# Reading a nanobody interface on a GntR family regulator

The surface this nanobody covers combines a short, acidic strand with neighboring loops and helices that offer hydrophobic side chains and exposed backbone. It belongs to a DNA-binding GntR family transcriptional regulator from Actinomadura.

Target sequence: MSTLIYVADELAYPIDWDPTEYRYVQIANHIEKQIQDGVLTEGAALPAVPALAEEYGVARMTIKRAVEILVERGLVTVLRGRGTFVRRRG

Starting nanobody: QLQLVESGGGLVQAGGSMRLSCAASGSDIDDWTGWHRQAPGKQRELVAAINGGSIYYDDSVKGRFTISRDNTKNTVYLQMNSLKVEDTAVYYCARIEGRIPRARAYWGQGTQVTVSS

All structures and binding effects here are computed predictions, not experimental findings. Numbering is sequential along each chain and follows no antibody scheme. Mutations are always in the binder, and each mutant is built from and compared with the working design, the best so far.

## I100F + A103P

In the binder's CDR3 loop, Ile100 touches target Gln34, Leu40 and Pro47, while Ala103 shares a backbone hydrogen bond with target Ala12. For I100F + A103P, the predicted verdict is strongly favorable, and this becomes the working design.

Phe100 additionally reaches target Ile31 and Leu46. Pro103 keeps the hydrogen bond and meets target Tyr13, although binder Arg102 loses its salt bridge to target Glu55. A better-filled hydrophobic pocket and a stiffer loop may both contribute.

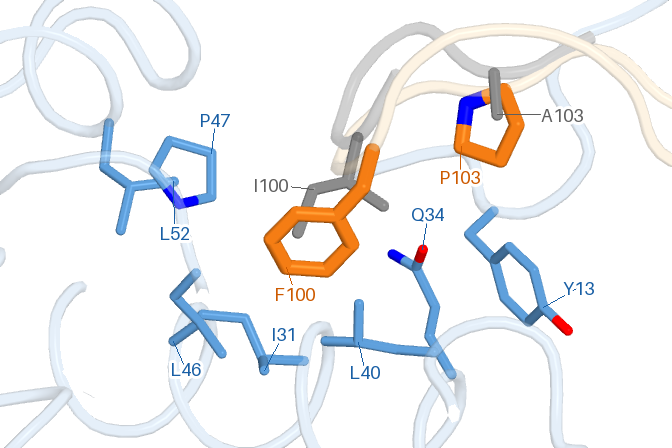
I100F + A103P near target Tyr13, Ile31, Leu40 and Leu46, with old side chains gray, new ones orange and target residues blue. Dashes in these pictures mark polar contacts in a single prediction; the description keeps to bonds found in a majority of the models.

## I96V + P103A

In CDR3, Ile96 rests against target Ala12, Tyr13 and Val39, and Pro103 against Tyr13. With I96V + P103A, predicted binding worsens sharply. No reliable bound structure emerges; both mutations remove nonpolar surface near the same target loop, so either could be responsible.

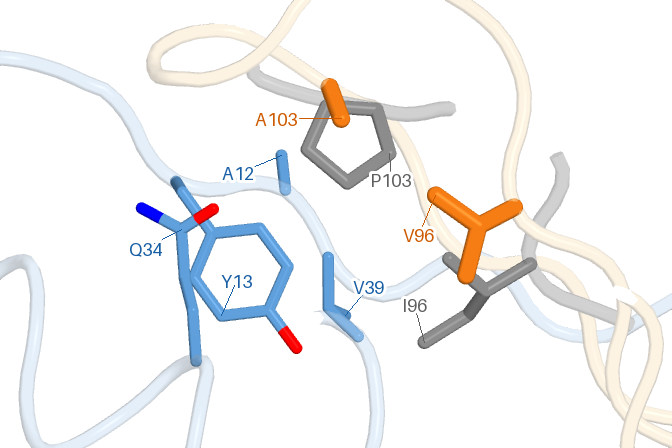
I96V + P103A beside target Ala12, Tyr13 and Val39.

## R104V

Arg104 of CDR3 forms a salt bridge with target Asp9 and lies along Glu10 and Leu11. If tested, R104V is expected to fall far behind the working design. Its placement is uncertain, but losing a positive charge beside the acidic strand is a plausible cause.

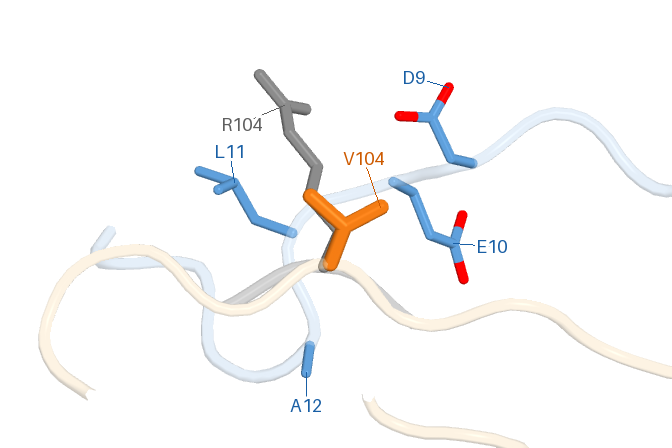
R104V overlaid on the working design's pose, by target Asp9, Glu10 and Leu11.

## N51Y + P103Y

Asn51 in CDR2 hydrogen-bonds to the backbone of target Gly38 and Val39, while Pro103 contacts target Ala12 and Tyr13. For N51Y + P103Y, modelled binding strength shrinks greatly.

Tyr51 touches target Thr41 but loses those hydrogen bonds, and Tyr103 trades target Tyr13 for Val39. Either large ring may fit poorly where a compact residue sat.

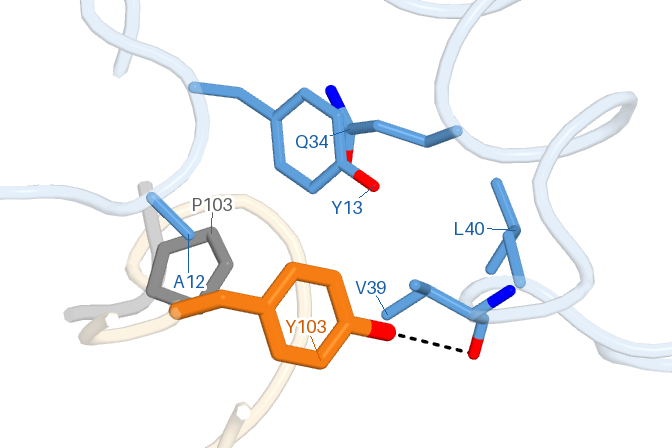
P103Y among target Ala12, Tyr13 and Val39.

## F100Y

Phe100 occupies the pocket lined by target Ile31, Leu40 and Leu46. Swap in tyrosine and the nanobody is predicted to bind far more weakly, with no dependable pose. The added hydroxyl probably crowds the pocket or is buried without a partner.

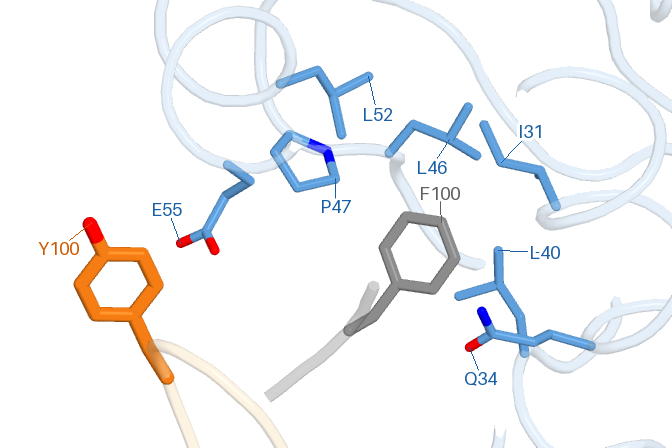
F100Y overlaid on the working design's pose, by target Ile31, Leu40 and Leu46.

## F100G + P103A

This pair removes the Phe100 ring from its pocket and the Pro103 ring from target Tyr13. The computed verdict is strongly unfavorable. The complex cannot be modelled reliably, though an empty pocket and a floppier loop would both be plausible costs.

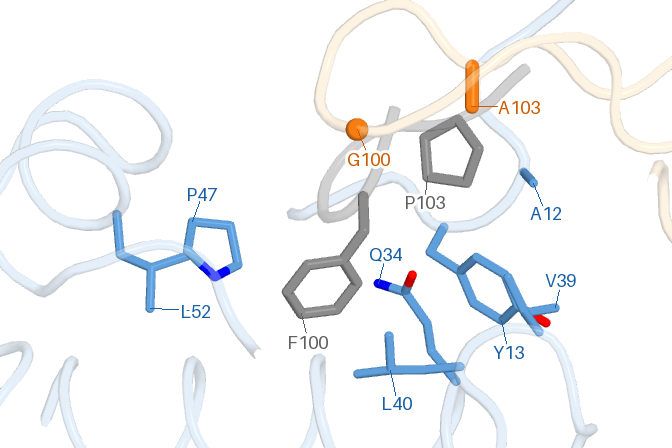
F100G + P103A overlaid on the working design's pose, by target Tyr13, Leu40 and Pro47.

## A49R + P103V

Ala49 in CDR2 only grazes target Asp37, and Pro103 sits against target Ala12 and Tyr13. With A49R + P103V, predicted binding worsens.

Arg49 gains a hydrogen bond to the Asp37 backbone, and Val103 keeps proline's contacts. However, binder Ile96 leaves target Ala12, and binder Trp107 loses a hydrogen bond to target Glu10. These indirect losses may outweigh the gain.

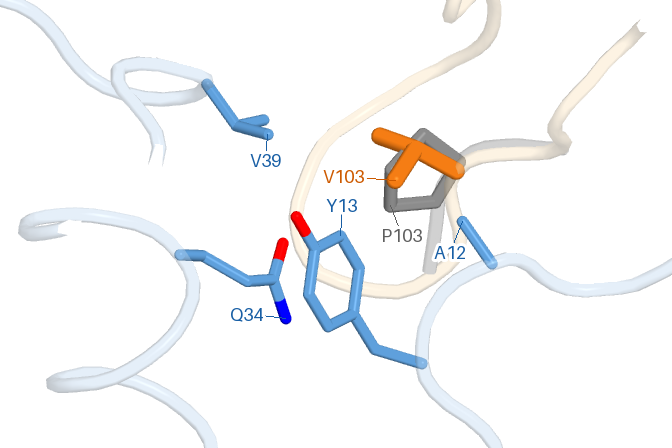
P103V beside target Ala12 and Tyr13.

## S54T

Ser54 in CDR2 brushes target Thr41. S54T is expected to come out about level with the working design, and it is not kept. Thr54 makes fuller contact with Thr41, apparently too peripheral to matter.

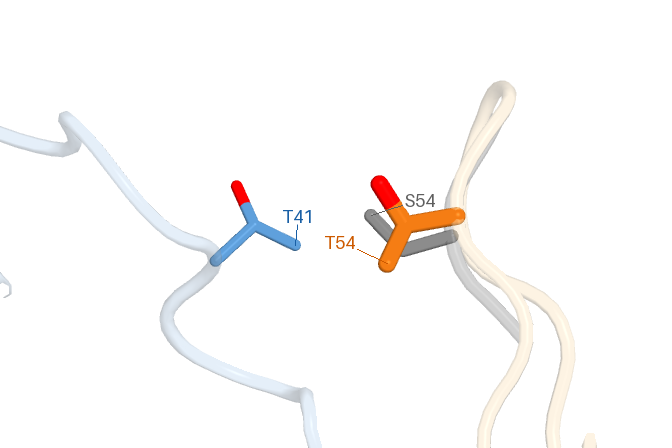
S54T next to target Thr41.

## R99E

Arg99 in CDR3 forms a salt bridge with target Glu55. For the charge reversal R99E, predicted binding strength persists, and the working design stays as it is. Glu99 makes no lasting target contact, suggesting that the bridge contributes little.

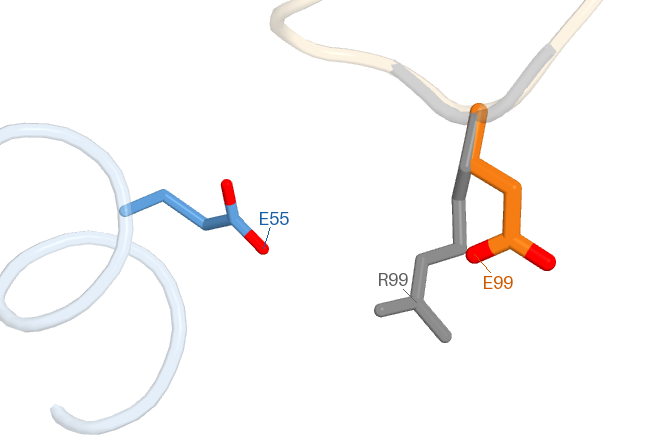
R99E near target Glu55.

## W32K + N51Q

Trp32 in CDR1 hydrogen-bonds to the backbone of target Asp37 and leans on Val39; binder Asn51 bonds to the adjoining target backbone. Swap in W32K + N51Q and the result is a far weaker predicted binder with no trustworthy pose. Losing the ring or lengthening the amide could spoil the fit to this stretch.

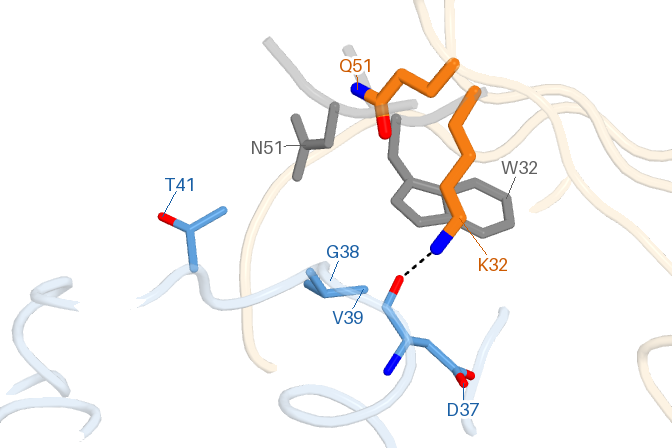
W32K + N51Q by target Asp37, Gly38, Val39 and Thr41.

## I96Y

Ile96 lies among target Ala12, Tyr13 and Val39. For I96Y, the modelled verdict is strongly unfavorable. No convincing complex forms, perhaps because tyrosine is too large for this space.

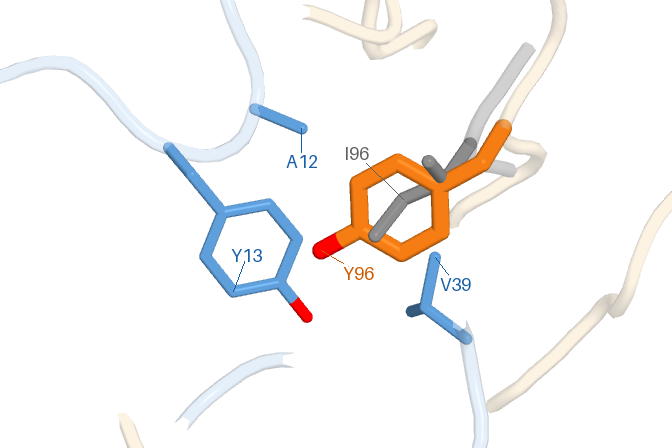
I96Y among target Ala12, Tyr13 and Val39.

## I96V + P103T

Ile96 and Pro103 both touch target Ala12 and Tyr13. With I96V + P103T, computed binding worsens greatly, and the pose is unresolved. Both Val96 mutants so far also replace proline, so valine's own effect cannot be separated.

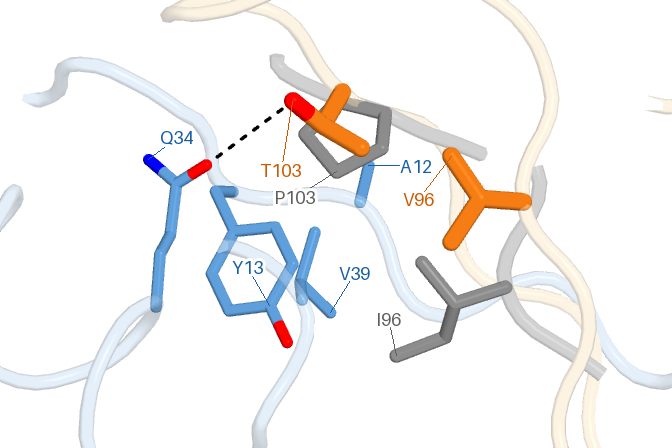
I96V + P103T beside target Ala12, Tyr13 and Val39.

## I96T

Here Ile96 alone changes, at its contact with target Ala12, Tyr13 and Val39. I96T is expected to land far behind the working design, and its position on the target is uncertain. Threonine keeps the branching but is smaller and polar; together with I96Y, this suggests that both size and hydrophobicity matter.

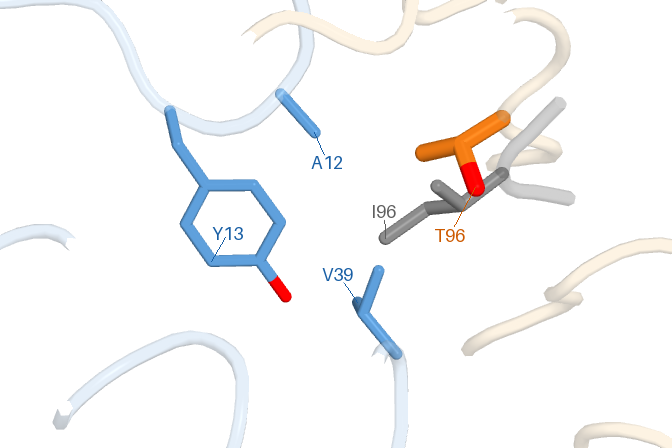
I96T facing target Ala12, Tyr13 and Val39.

## W32Y

Trp32 contacts target Val39 and bonds to the Asp37 backbone. For W32Y, predicted binding strength grows, and the mutation joins the working design.

Tyr32 keeps the hydrogen bond and lies along target Asp37, Gly38 and Val39. The smaller ring seems to follow this surface more closely. Binder Leu4 and Glu6 also gain contacts with target Val7 and Ile5, respectively.

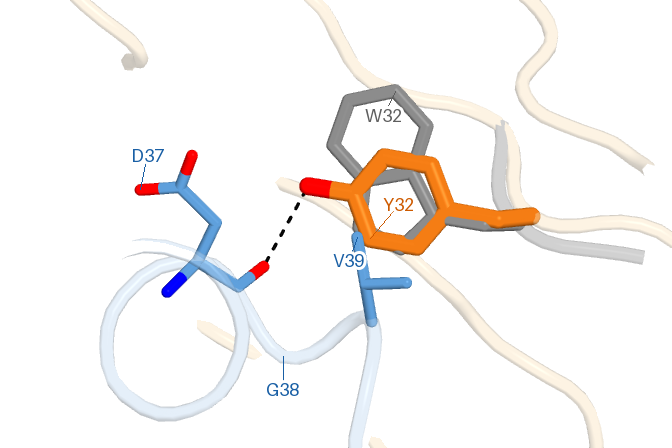
W32Y against target Asp37, Gly38 and Val39.

## Y32A + R99F

Tyr32 covers target Asp37 through Val39, while Arg99 pairs with target Glu55. Swap in Y32A + R99F and predicted binding ends up far weaker, without a reliable structure. The tolerance of R99E points toward the lost tyrosine as the cause, although Phe99 could carry its own cost.

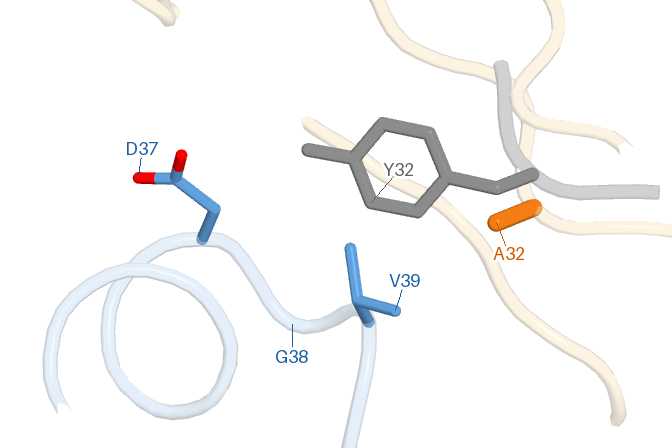
Y32A by target Asp37, Gly38 and Val39.

## R102F + Y106K

In CDR3, Arg102 hydrogen-bonds to the backbone of target Glu55, and Tyr106 touches target Val7 and Asp9. For R102F + Y106K, the predicted verdict is favorable, and both are carried forward.

Phe102 nestles among target Ile15, His30, Glu55 and Tyr56, while Lys106 retains tyrosine's partners. Binder Trp107 gains a backbone hydrogen bond with target Ala8, though the binder's Leu4 and Glu6 contacts lapse and its Ile96 leaves target Val39. Aromatic burial and added positive charge near the acidic strand may each help.

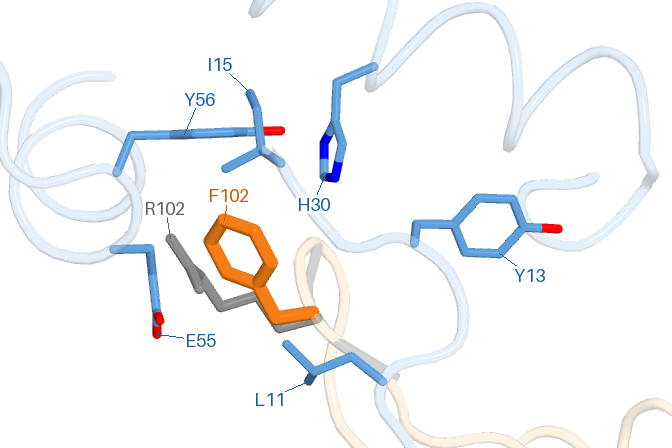
R102F among target Ile15, His30, Glu55 and Tyr56.

## N51P + R104H

Asn51 bonds to the backbone of target Gly38 and Val39, and Arg104 pairs with target Asp9. With N51P + R104H, modelled binding worsens sharply.

Pro51 has no stable target contact. His104 touches target Glu10 and Leu11 but offers Asp9 a hydrogen bond in place of the salt bridge. Either polar loss could explain the drop.

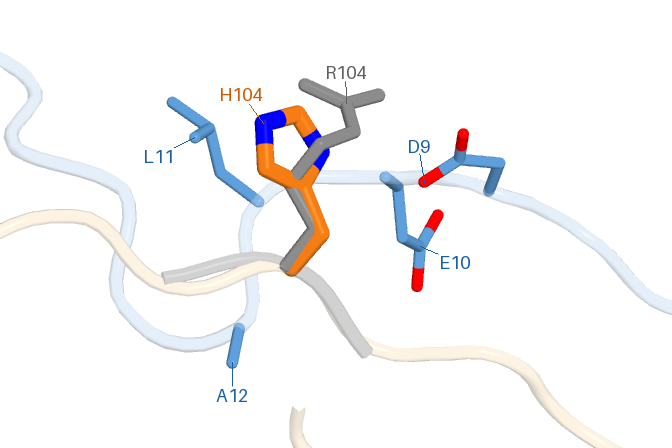
R104H alongside target Asp9, Glu10 and Leu11.

## What this target wants

The best design carries W32Y + I100F + R102F + A103P + Y106K and is predicted to bind far better than the start.

Final nanobody: QLQLVESGGGLVQAGGSMRLSCAASGSDIDDYTGWHRQAPGKQRELVAAINGGSIYYDDSVKGRFTISRDNTKNTVYLQMNSLKVEDTAVYYCARIEGRFPFPRAKWGQGTQVTVSS

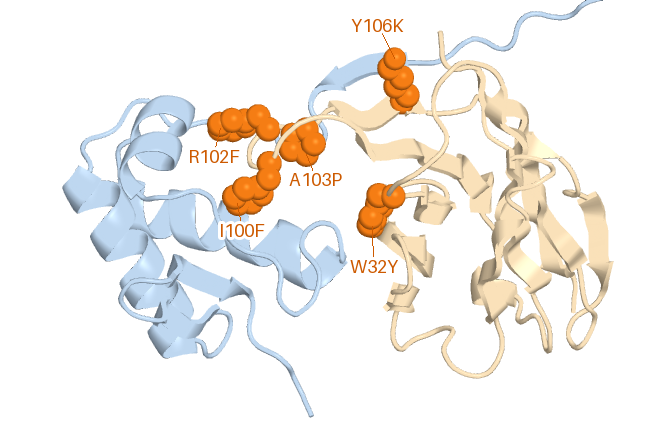
The final complex, with the target pale blue, the binder pale orange and the changed side chains as orange spheres.

The predictions favor a CDR3 that pairs its backbone with target Ala8, Glu10 and Ala12 while filling the hydrophobic surface nearby. In the binder, that means phenylalanine in the pocket at 100, isoleucine at 96, proline at 103 and arginine at 104 facing target Asp9. Phe102 and Lys106 are favored as a pair. Outside CDR3, binder Tyr32 and Asn51 hold the target backbone from Asp37 to Val39. The support for Asn51 and Pro103 comes only from combined mutations.

The same predictions argue against a hydroxyl at binder position 100, a bulky or polar residue at 96, and loss of the charge at 104. Losing the ring at 32 also looks risky. Positions 54 and 99 tolerate the single mutations tried, with no predicted gain.